Design review: an antibody Fv against the sulfur carrier protein ThiS from Kineosporia

Target, ThiS: MEIFVNGQALQVPDGSSVAQAVKLFAPTVEPGRGAAVALGDQVVASSRWSQTAVNAGDHLELLTAVAGG
Starting design, VH and VL: VH: EVQLQQSGPELEKPGASVKISCKASGYTFTDFAINWVKQSNGKSLEWIGNIYAVFGNTSYNQKFKGRATLTVDKSSSTAYMQLKSLTSEDSAVYYCARPGDGLSPLRYWGQGTTLTVSS VL: DIQMTQSPASLSASVGETVTITCRASKNVRYYLAWYQQKQGKSPQLLVYNAKKLEEGVPSRFSGSGSGTQFSLKINSLQPEDFGSYYCQHTHEKPYTFGGGTKLEIK

All structures and binding outcomes here are computed predictions, not laboratory results, and whether any of these designs really binds is unknown. Residues are numbered sequentially along each chain shown.

1. The first candidate carries VH L103->R, a substitution in CDR-H3, and it is a better predicted binder than the starting design. In the starting design, L103 packs against ThiS L39 and makes no other notable contact. The arginine keeps that packing and adds two polar contacts: its side chain hydrogen-bonds to the backbone of ThiS A53 and forms a salt bridge with ThiS D58. A likely reason for the gain is charge, since leucine has nothing to offer an acidic residue, while arginine can pair with it and still lay its long chain along L39. The candidate becomes the reference, so R103 is carried forward.

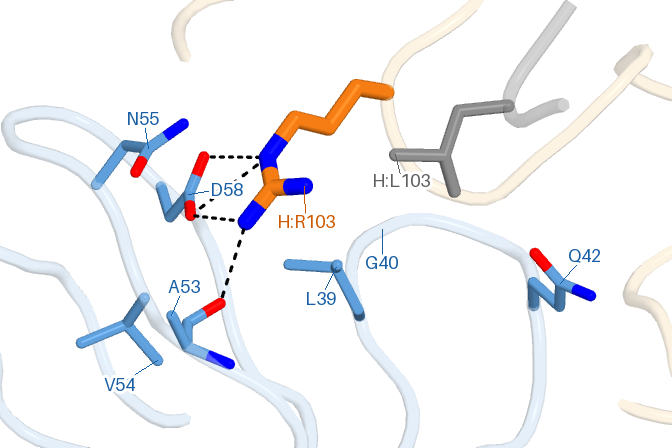
Close-up of VH L103->R, with the old side chain in gray, the new one in orange and ThiS residues L39, G40, Q42, A53, V54, N55 and D58 in blue. Throughout, dashed lines are the polar contacts of just the one model drawn; only those that persist from model to model count as bonds in the text.

2. The next candidate adds VH N50->I, in CDR-H2, and it too is a better predicted binder than the reference. Before the change, the N50 side chain hydrogen-bonds to ThiS D41. Isoleucine cannot do that, and it packs against D41 instead. The neighborhood shifts as well. VH Y52 gains a hydrogen bond to D41 and VH V54 now packs on ThiS A36, while VH N35 loses its hydrogen bond to D41 and VH A33 loses its packing there, though A33 keeps its backbone pairing with the same residue. Swapping a polar side chain for a greasy one beside an aspartate is not an obvious improvement, and the contacts do not fully explain it. The benefit may come from the rearrangement around I50 more than from I50's own contact. The reference now contains R103 and I50.

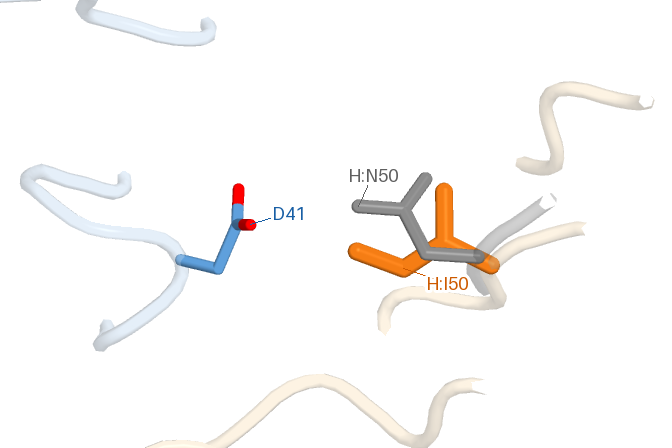
Close-up of VH N50->I, with ThiS residue D41 drawn.

3. VH G102->N changes the residue just before R103 in CDR-H3, and this candidate is about level with the reference in predicted binding. Glycine at this position comes only marginally near ThiS Q42, and asparagine does no more, so the added amide finds no real partner. Elsewhere, a salt bridge between VL R30 and ThiS E2 disappears from the model. The simplest inference is that the side chain at position 102 sits too far from ThiS to matter much. The reference stays as it was, with G102.

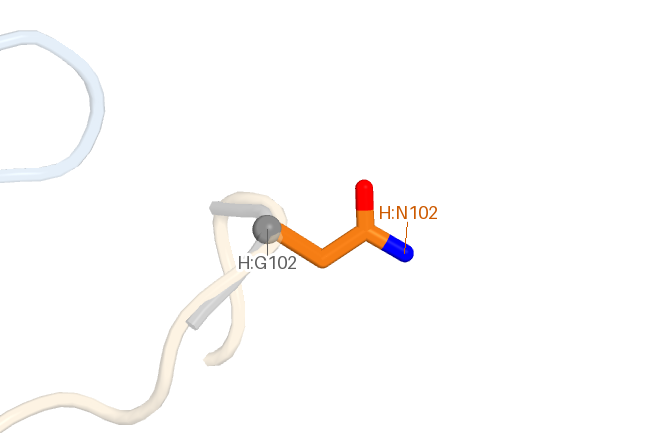
Close-up of VH G102->N, where no ThiS residue lies close enough to be drawn.

4. VH S104->R places a second arginine directly after R103, and the candidate is neither a better nor a poorer predicted binder than the reference. S104 has only a marginal contact with ThiS G40, and the arginine that replaces it has no lasting contact with the target at all. Its neighbor R103 loses its packing against ThiS D58 in this model. An arginine pays off only where it reaches a partner, and this one apparently does not, which would fit the flat result. S104 is retained.

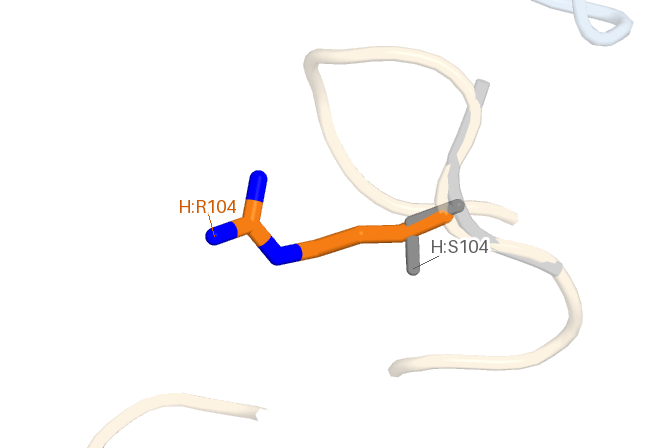
Close-up of VH S104->R, where no ThiS residue lies close enough to be drawn.

5. This candidate moves to the light chain with VL Y32->D, in CDR-L1, and it is a better predicted binder than the reference. On paper the tyrosine looks well used: its side chain hydrogen-bonds to the backbone of ThiS G57 and D58 and to the side chain of D58, and it packs on G57. The aspartate gives all of that up for a single hydrogen bond to ThiS H59. The number of contacts therefore does not account for the gain. One possible reason is that an acidic side chain suits a histidine, which can carry positive charge, but the proximity of the acidic D58 makes this a tentative reading. The reference now holds R103 and I50 in VH and D32 in VL.

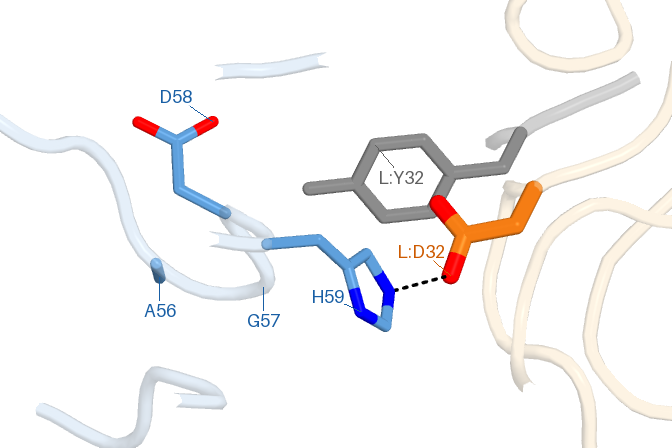
Close-up of VL Y32->D, with ThiS residues A56, G57, D58 and H59 drawn.

6. VH F55->Y, in CDR-H2, adds a hydroxyl group to an aromatic ring, and the candidate ranks about even with the reference as a predicted binder. F55 packs across a largely nonpolar patch of ThiS formed by G34, A35, A36, L63, T64 and A65. Tyrosine keeps every one of those contacts and adds a side-chain hydrogen bond to the backbone of A35. The extra bond brings no visible benefit, perhaps because the ring already supplies most of what this position can give. F55 remains in the reference.

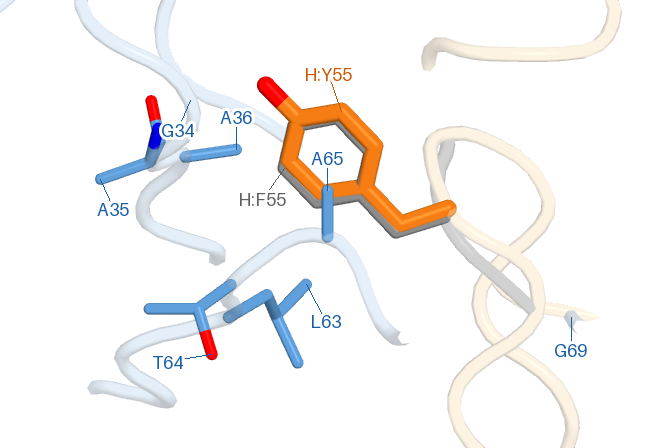
Close-up of VH F55->Y, with ThiS residues G34, A35, A36, L63, T64, A65 and G69 drawn.

7. VH F55->K puts a flexible, positively charged side chain on the same patch, and the predicted binding is again about the same as the reference. The change in contacts is much larger this time. Lysine packs only on ThiS A36 and L63, losing the ring's contact with A35, T64 and A65, and its side chain hydrogen-bonds to the backbone of G34. The new polar contact, together with the packing that the lysine's carbon chain retains, may offset the lost aromatic surface. The reference keeps F55.

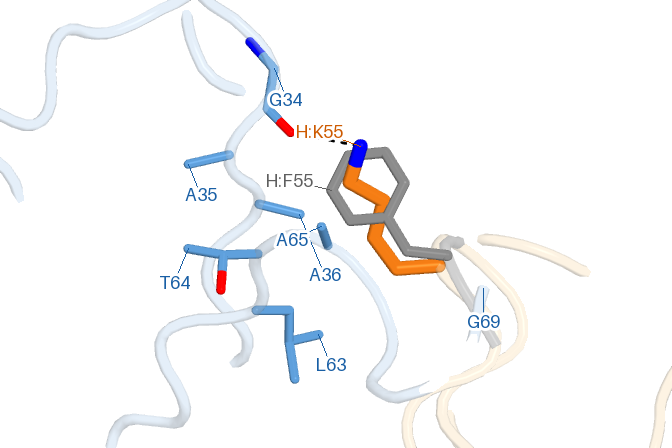
Close-up of VH F55->K, with ThiS residues G34, A35, A36, L63, T64, A65 and G69 drawn.

8. With VH F55->R, the candidate is once more no better and no poorer a predicted binder than the reference. Arginine settles much as lysine does, packing on ThiS A36 and L63 while its side chain hydrogen-bonds to the backbone of G34. Tyrosine, lysine and arginine all leave the prediction where phenylalanine has it, so position 55 appears tolerant: it accepts either an aromatic ring or a long side chain with a charged end. F55 stays.

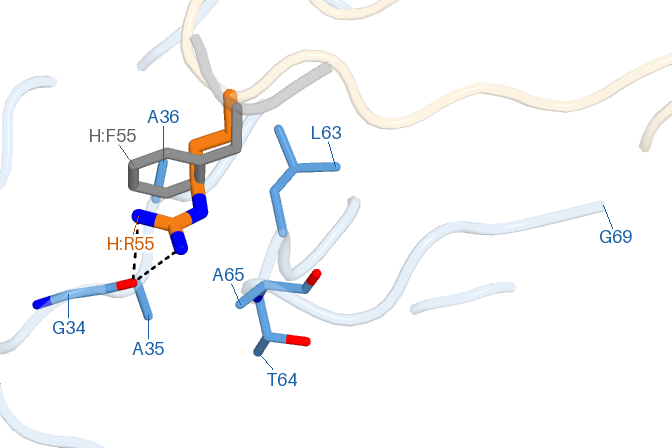
Close-up of VH F55->R, with ThiS residues G34, A35, A36, L63, T64, A65 and G69 drawn.

9. VL K94->R, in CDR-L3, exchanges one positive side chain for another, and the candidate is on a par with the reference in predicted binding. K94 forms a salt bridge with ThiS E61, and R94 forms the same one. The hydrogen bond between VL Y96 and ThiS D41 is missing from this model, without a clear cost. Since the charge is preserved, an unchanged result is what simple chemistry would suggest. K94 remains in the reference.

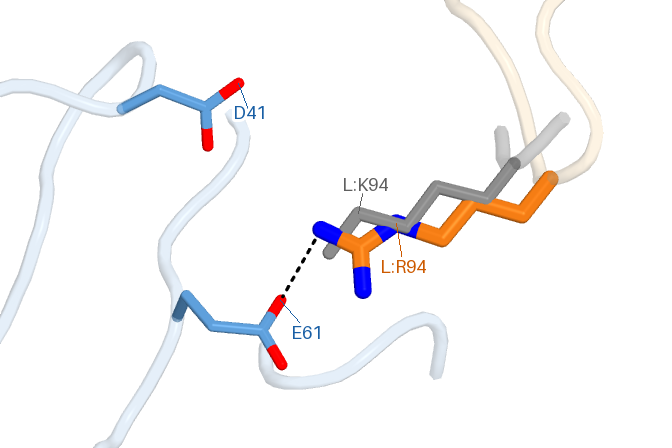
Close-up of VL K94->R, with ThiS residues D41 and E61 drawn.

10. VH Y52->L, in CDR-H2, makes the candidate a far poorer predicted binder than the reference. Y52 sits near the middle of the contact area, packing on ThiS A38, D41, E61 and L63 and hydrogen-bonding to D41. With leucine in its place, the model no longer settles on a placement that can be trusted, so there are no new contacts worth reading. Leucine is nonpolar and has neither the aromatic ring nor the hydroxyl, and losing both plausibly removes an anchor. The reference keeps Y52.

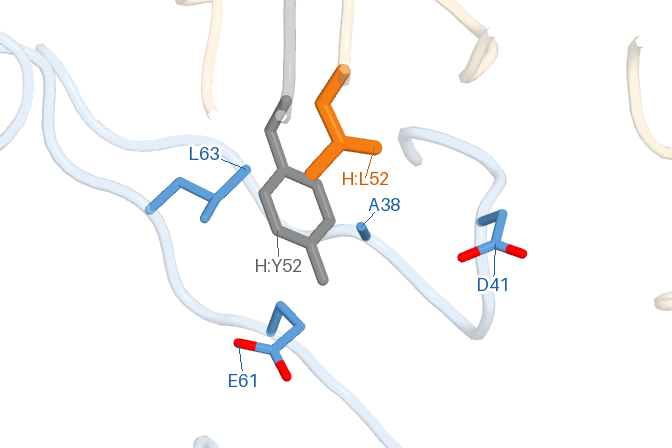
Close-up of VH Y52->L, with ThiS residues A38, D41, E61 and L63 drawn.

11. VH Y52->R brings a positive charge to the same position, opposite two acids, and the candidate is a much poorer predicted binder than the reference. The arginine does form salt bridges with ThiS D41 and E61, and it packs on L63. However, the packing on A38 is gone, and contacts made by other residues go with it: VH I50 no longer packs on D41, VH N57 loses its hydrogen bond to the backbone of T64, and VL Y96 loses its bond to D41. Charge pairing evidently does not replace what the tyrosine provides, possibly because the aromatic surface is missing. Y52 stays.

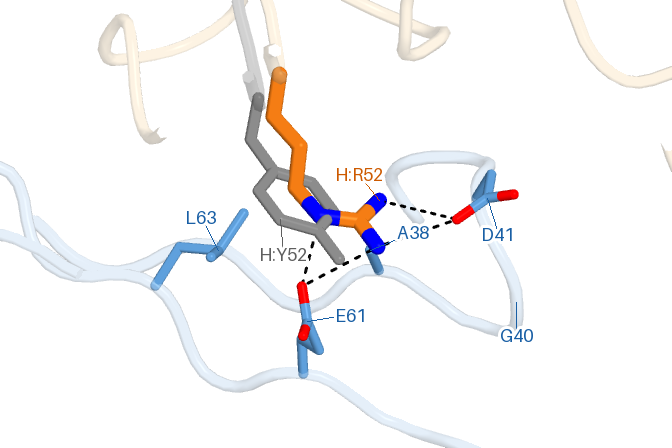
Close-up of VH Y52->R, with ThiS residues A38, G40, D41, E61 and L63 drawn.

12. VH R103->W replaces the CDR-H3 arginine with a large aromatic residue, and the result is a far poorer predicted binder than the reference. R103 packs on ThiS L39 and D58, hydrogen-bonds through its side chain to the backbone of A53, and forms a salt bridge with D58. Tryptophan still packs on L39 and D58, and also on G40, but the salt bridge and the bond to A53 are lost. The backbone of VH G102 gains a hydrogen bond to ThiS Q42, while VL D32 loses its bond to H59. More surface without positive charge appears to be a bad trade here, in keeping with the earlier comparison of leucine and arginine. R103 is kept.

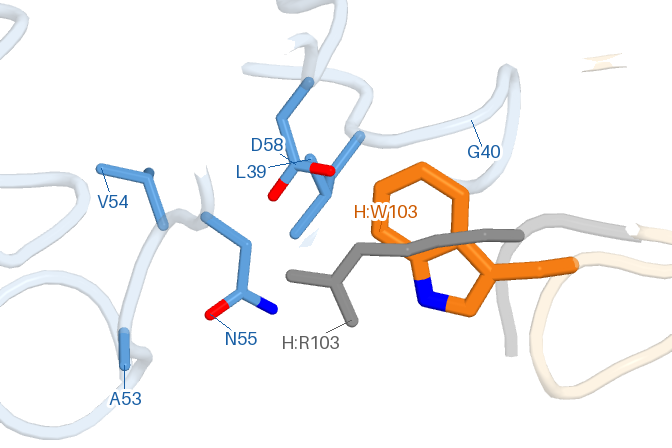
Close-up of VH R103->W, with ThiS residues L39, G40, A53, V54, N55 and D58 drawn.

13. VL R30->V, in CDR-L1, leaves the candidate roughly equal to the reference as a predicted binder. R30 packs on ThiS G57, and the shorter valine makes no lasting contact with the target. Losing the contact without losing rank suggests that the arginine contributes little at this edge of the interface. The reference retains R30.

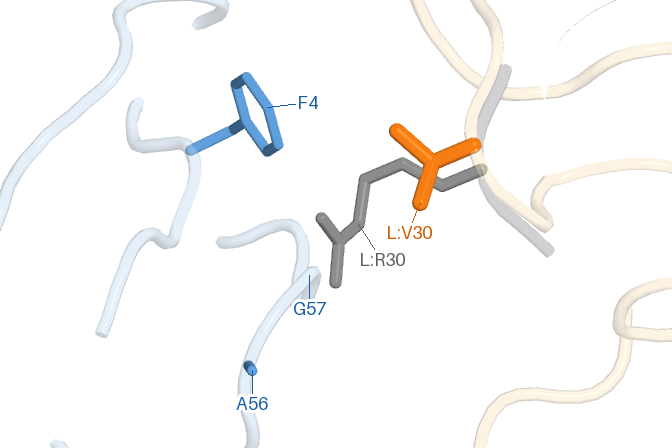
Close-up of VL R30->V, with ThiS residues F4, A56 and G57 drawn.

14. VL R30->H gives a candidate whose predicted binding is also about the same as the reference. The histidine leaves ThiS G57 and packs on F4 instead, a reasonable pairing of two aromatic rings, yet it brings no measurable advantage in the prediction. Arginine, valine and histidine perform alike here, so the position seems to have little influence. R30 is unchanged.

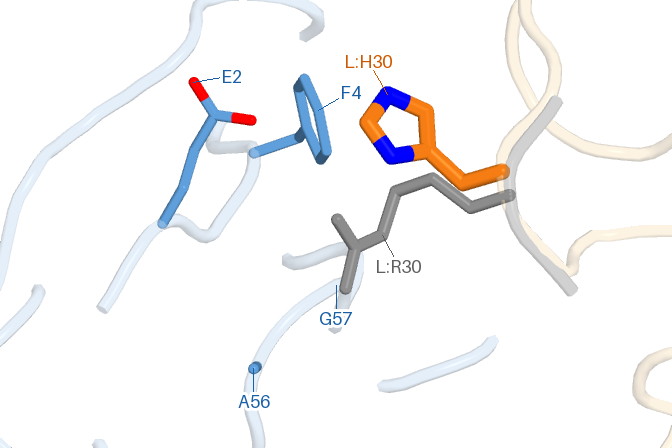
Close-up of VL R30->H, with ThiS residues E2, F4, A56 and G57 drawn.

15. VH Y52->K returns to the central CDR-H2 position, and the candidate is a far poorer predicted binder than the reference. Lysine packs on ThiS A38 and L63 and forms salt bridges with D41 and E61, so it looks well connected. Around it, VH F55 loses its packing on G34 and VH N57 loses its hydrogen bond to the backbone of T64. As with arginine, attraction to the two acids does not make up for the missing tyrosine, and the lack of an aromatic ring is common to all three failed replacements. The reference still has Y52.

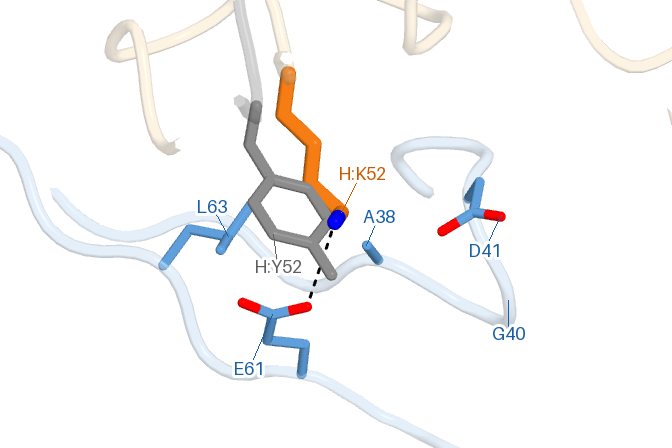
Close-up of VH Y52->K, with ThiS residues A38, G40, D41, E61 and L63 drawn.

16. VH F32->L, in CDR-H1, exchanges an aromatic side chain for a smaller nonpolar one, and the candidate is a much poorer predicted binder than the reference. Both F32 and L32 pack on ThiS Q42, and no other contact is seen to change, so the contacts do not explain so large a drop. The loss of the aromatic ring is the obvious chemical difference, but how it matters remains open. F32 is kept.

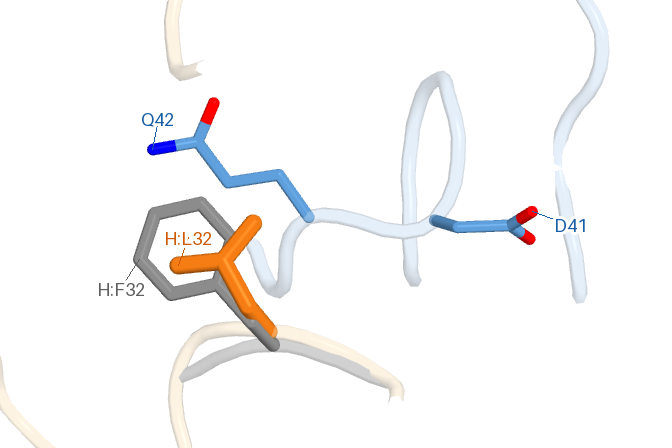
Close-up of VH F32->L, with ThiS residues D41 and Q42 drawn.

The best design overall is therefore the reference reached with VL Y32->D. It combines VH L103->R, VH N50->I and VL Y32->D, and it is a far better predicted binder than the starting design.

Final design, VH and VL: VH: EVQLQQSGPELEKPGASVKISCKASGYTFTDFAINWVKQSNGKSLEWIGIIYAVFGNTSYNQKFKGRATLTVDKSSSTAYMQLKSLTSEDSAVYYCARPGDGRSPLRYWGQGTTLTVSS VL: DIQMTQSPASLSASVGETVTITCRASKNVRYDLAWYQQKQGKSPQLLVYNAKKLEEGVPSRFSGSGSGTQFSLKINSLQPEDFGSYYCQHTHEKPYTFGGGTKLEIK

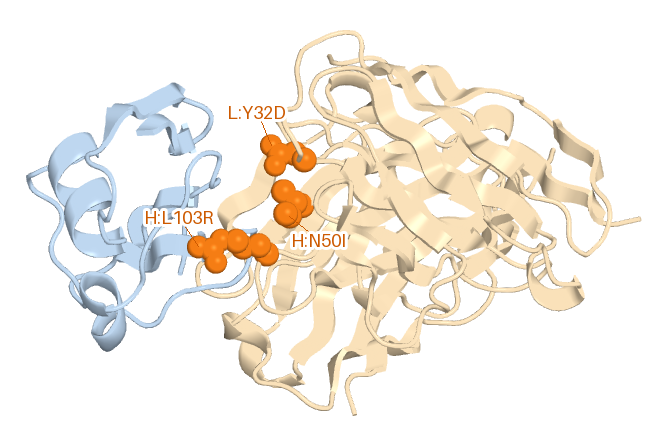
The whole final complex, with ThiS in pale blue, the antibody in pale orange and the side chains that differ from the starting design shown as orange spheres.

What this target wants from a binder, as far as the predictions show, is an aromatic anchor in the middle and well-placed charge around it. The predictions favor tyrosine at VH 52, where it packs on ThiS A38, D41, E61 and L63 and hydrogen-bonds to D41. Leucine, arginine and lysine all fare far worse there, so a salt bridge to D41 or E61 is no substitute. Other aromatic residues have not been tried. Phenylalanine is also favored at VH 32, although leucine is the only alternative tested and the reason for its failure is unclear.

At VH 103 the predictions favor arginine, which reaches ThiS D58 and the backbone of A53 while packing on L39. Leucine and tryptophan, both without a positive charge, do worse. At VL 94 a positive side chain facing E61 works as either lysine or arginine, but an uncharged one has not been tested. Isoleucine at VH 50 is preferred over asparagine, and aspartate at VL 32, near H59, over tyrosine; each rests on a single comparison with an uncertain explanation.

VH 55 is more forgiving, accepting phenylalanine, tyrosine, lysine or arginine against the patch around A36 and L63. VL 30, VH 102 and VH 104 show little effect in the changes tried, so they are less promising places to look for gains. Several other contacts recur in the final model, including the backbone pairing of VH D31 with V43 and VH A33 with D41, and the bond from VH N57 to the backbone of T64. None of these residues has been varied, so their importance is presumed, and keeping them is the cautious choice.

The main things to avoid are giving up the tyrosine at VH 52, trading the charge at VH 103 for greasy bulk, and judging a substitution by its new contacts alone. Arginine and lysine at VH 52 gain salt bridges and still do far worse, while aspartate at VL 32 makes fewer contacts than tyrosine and does better.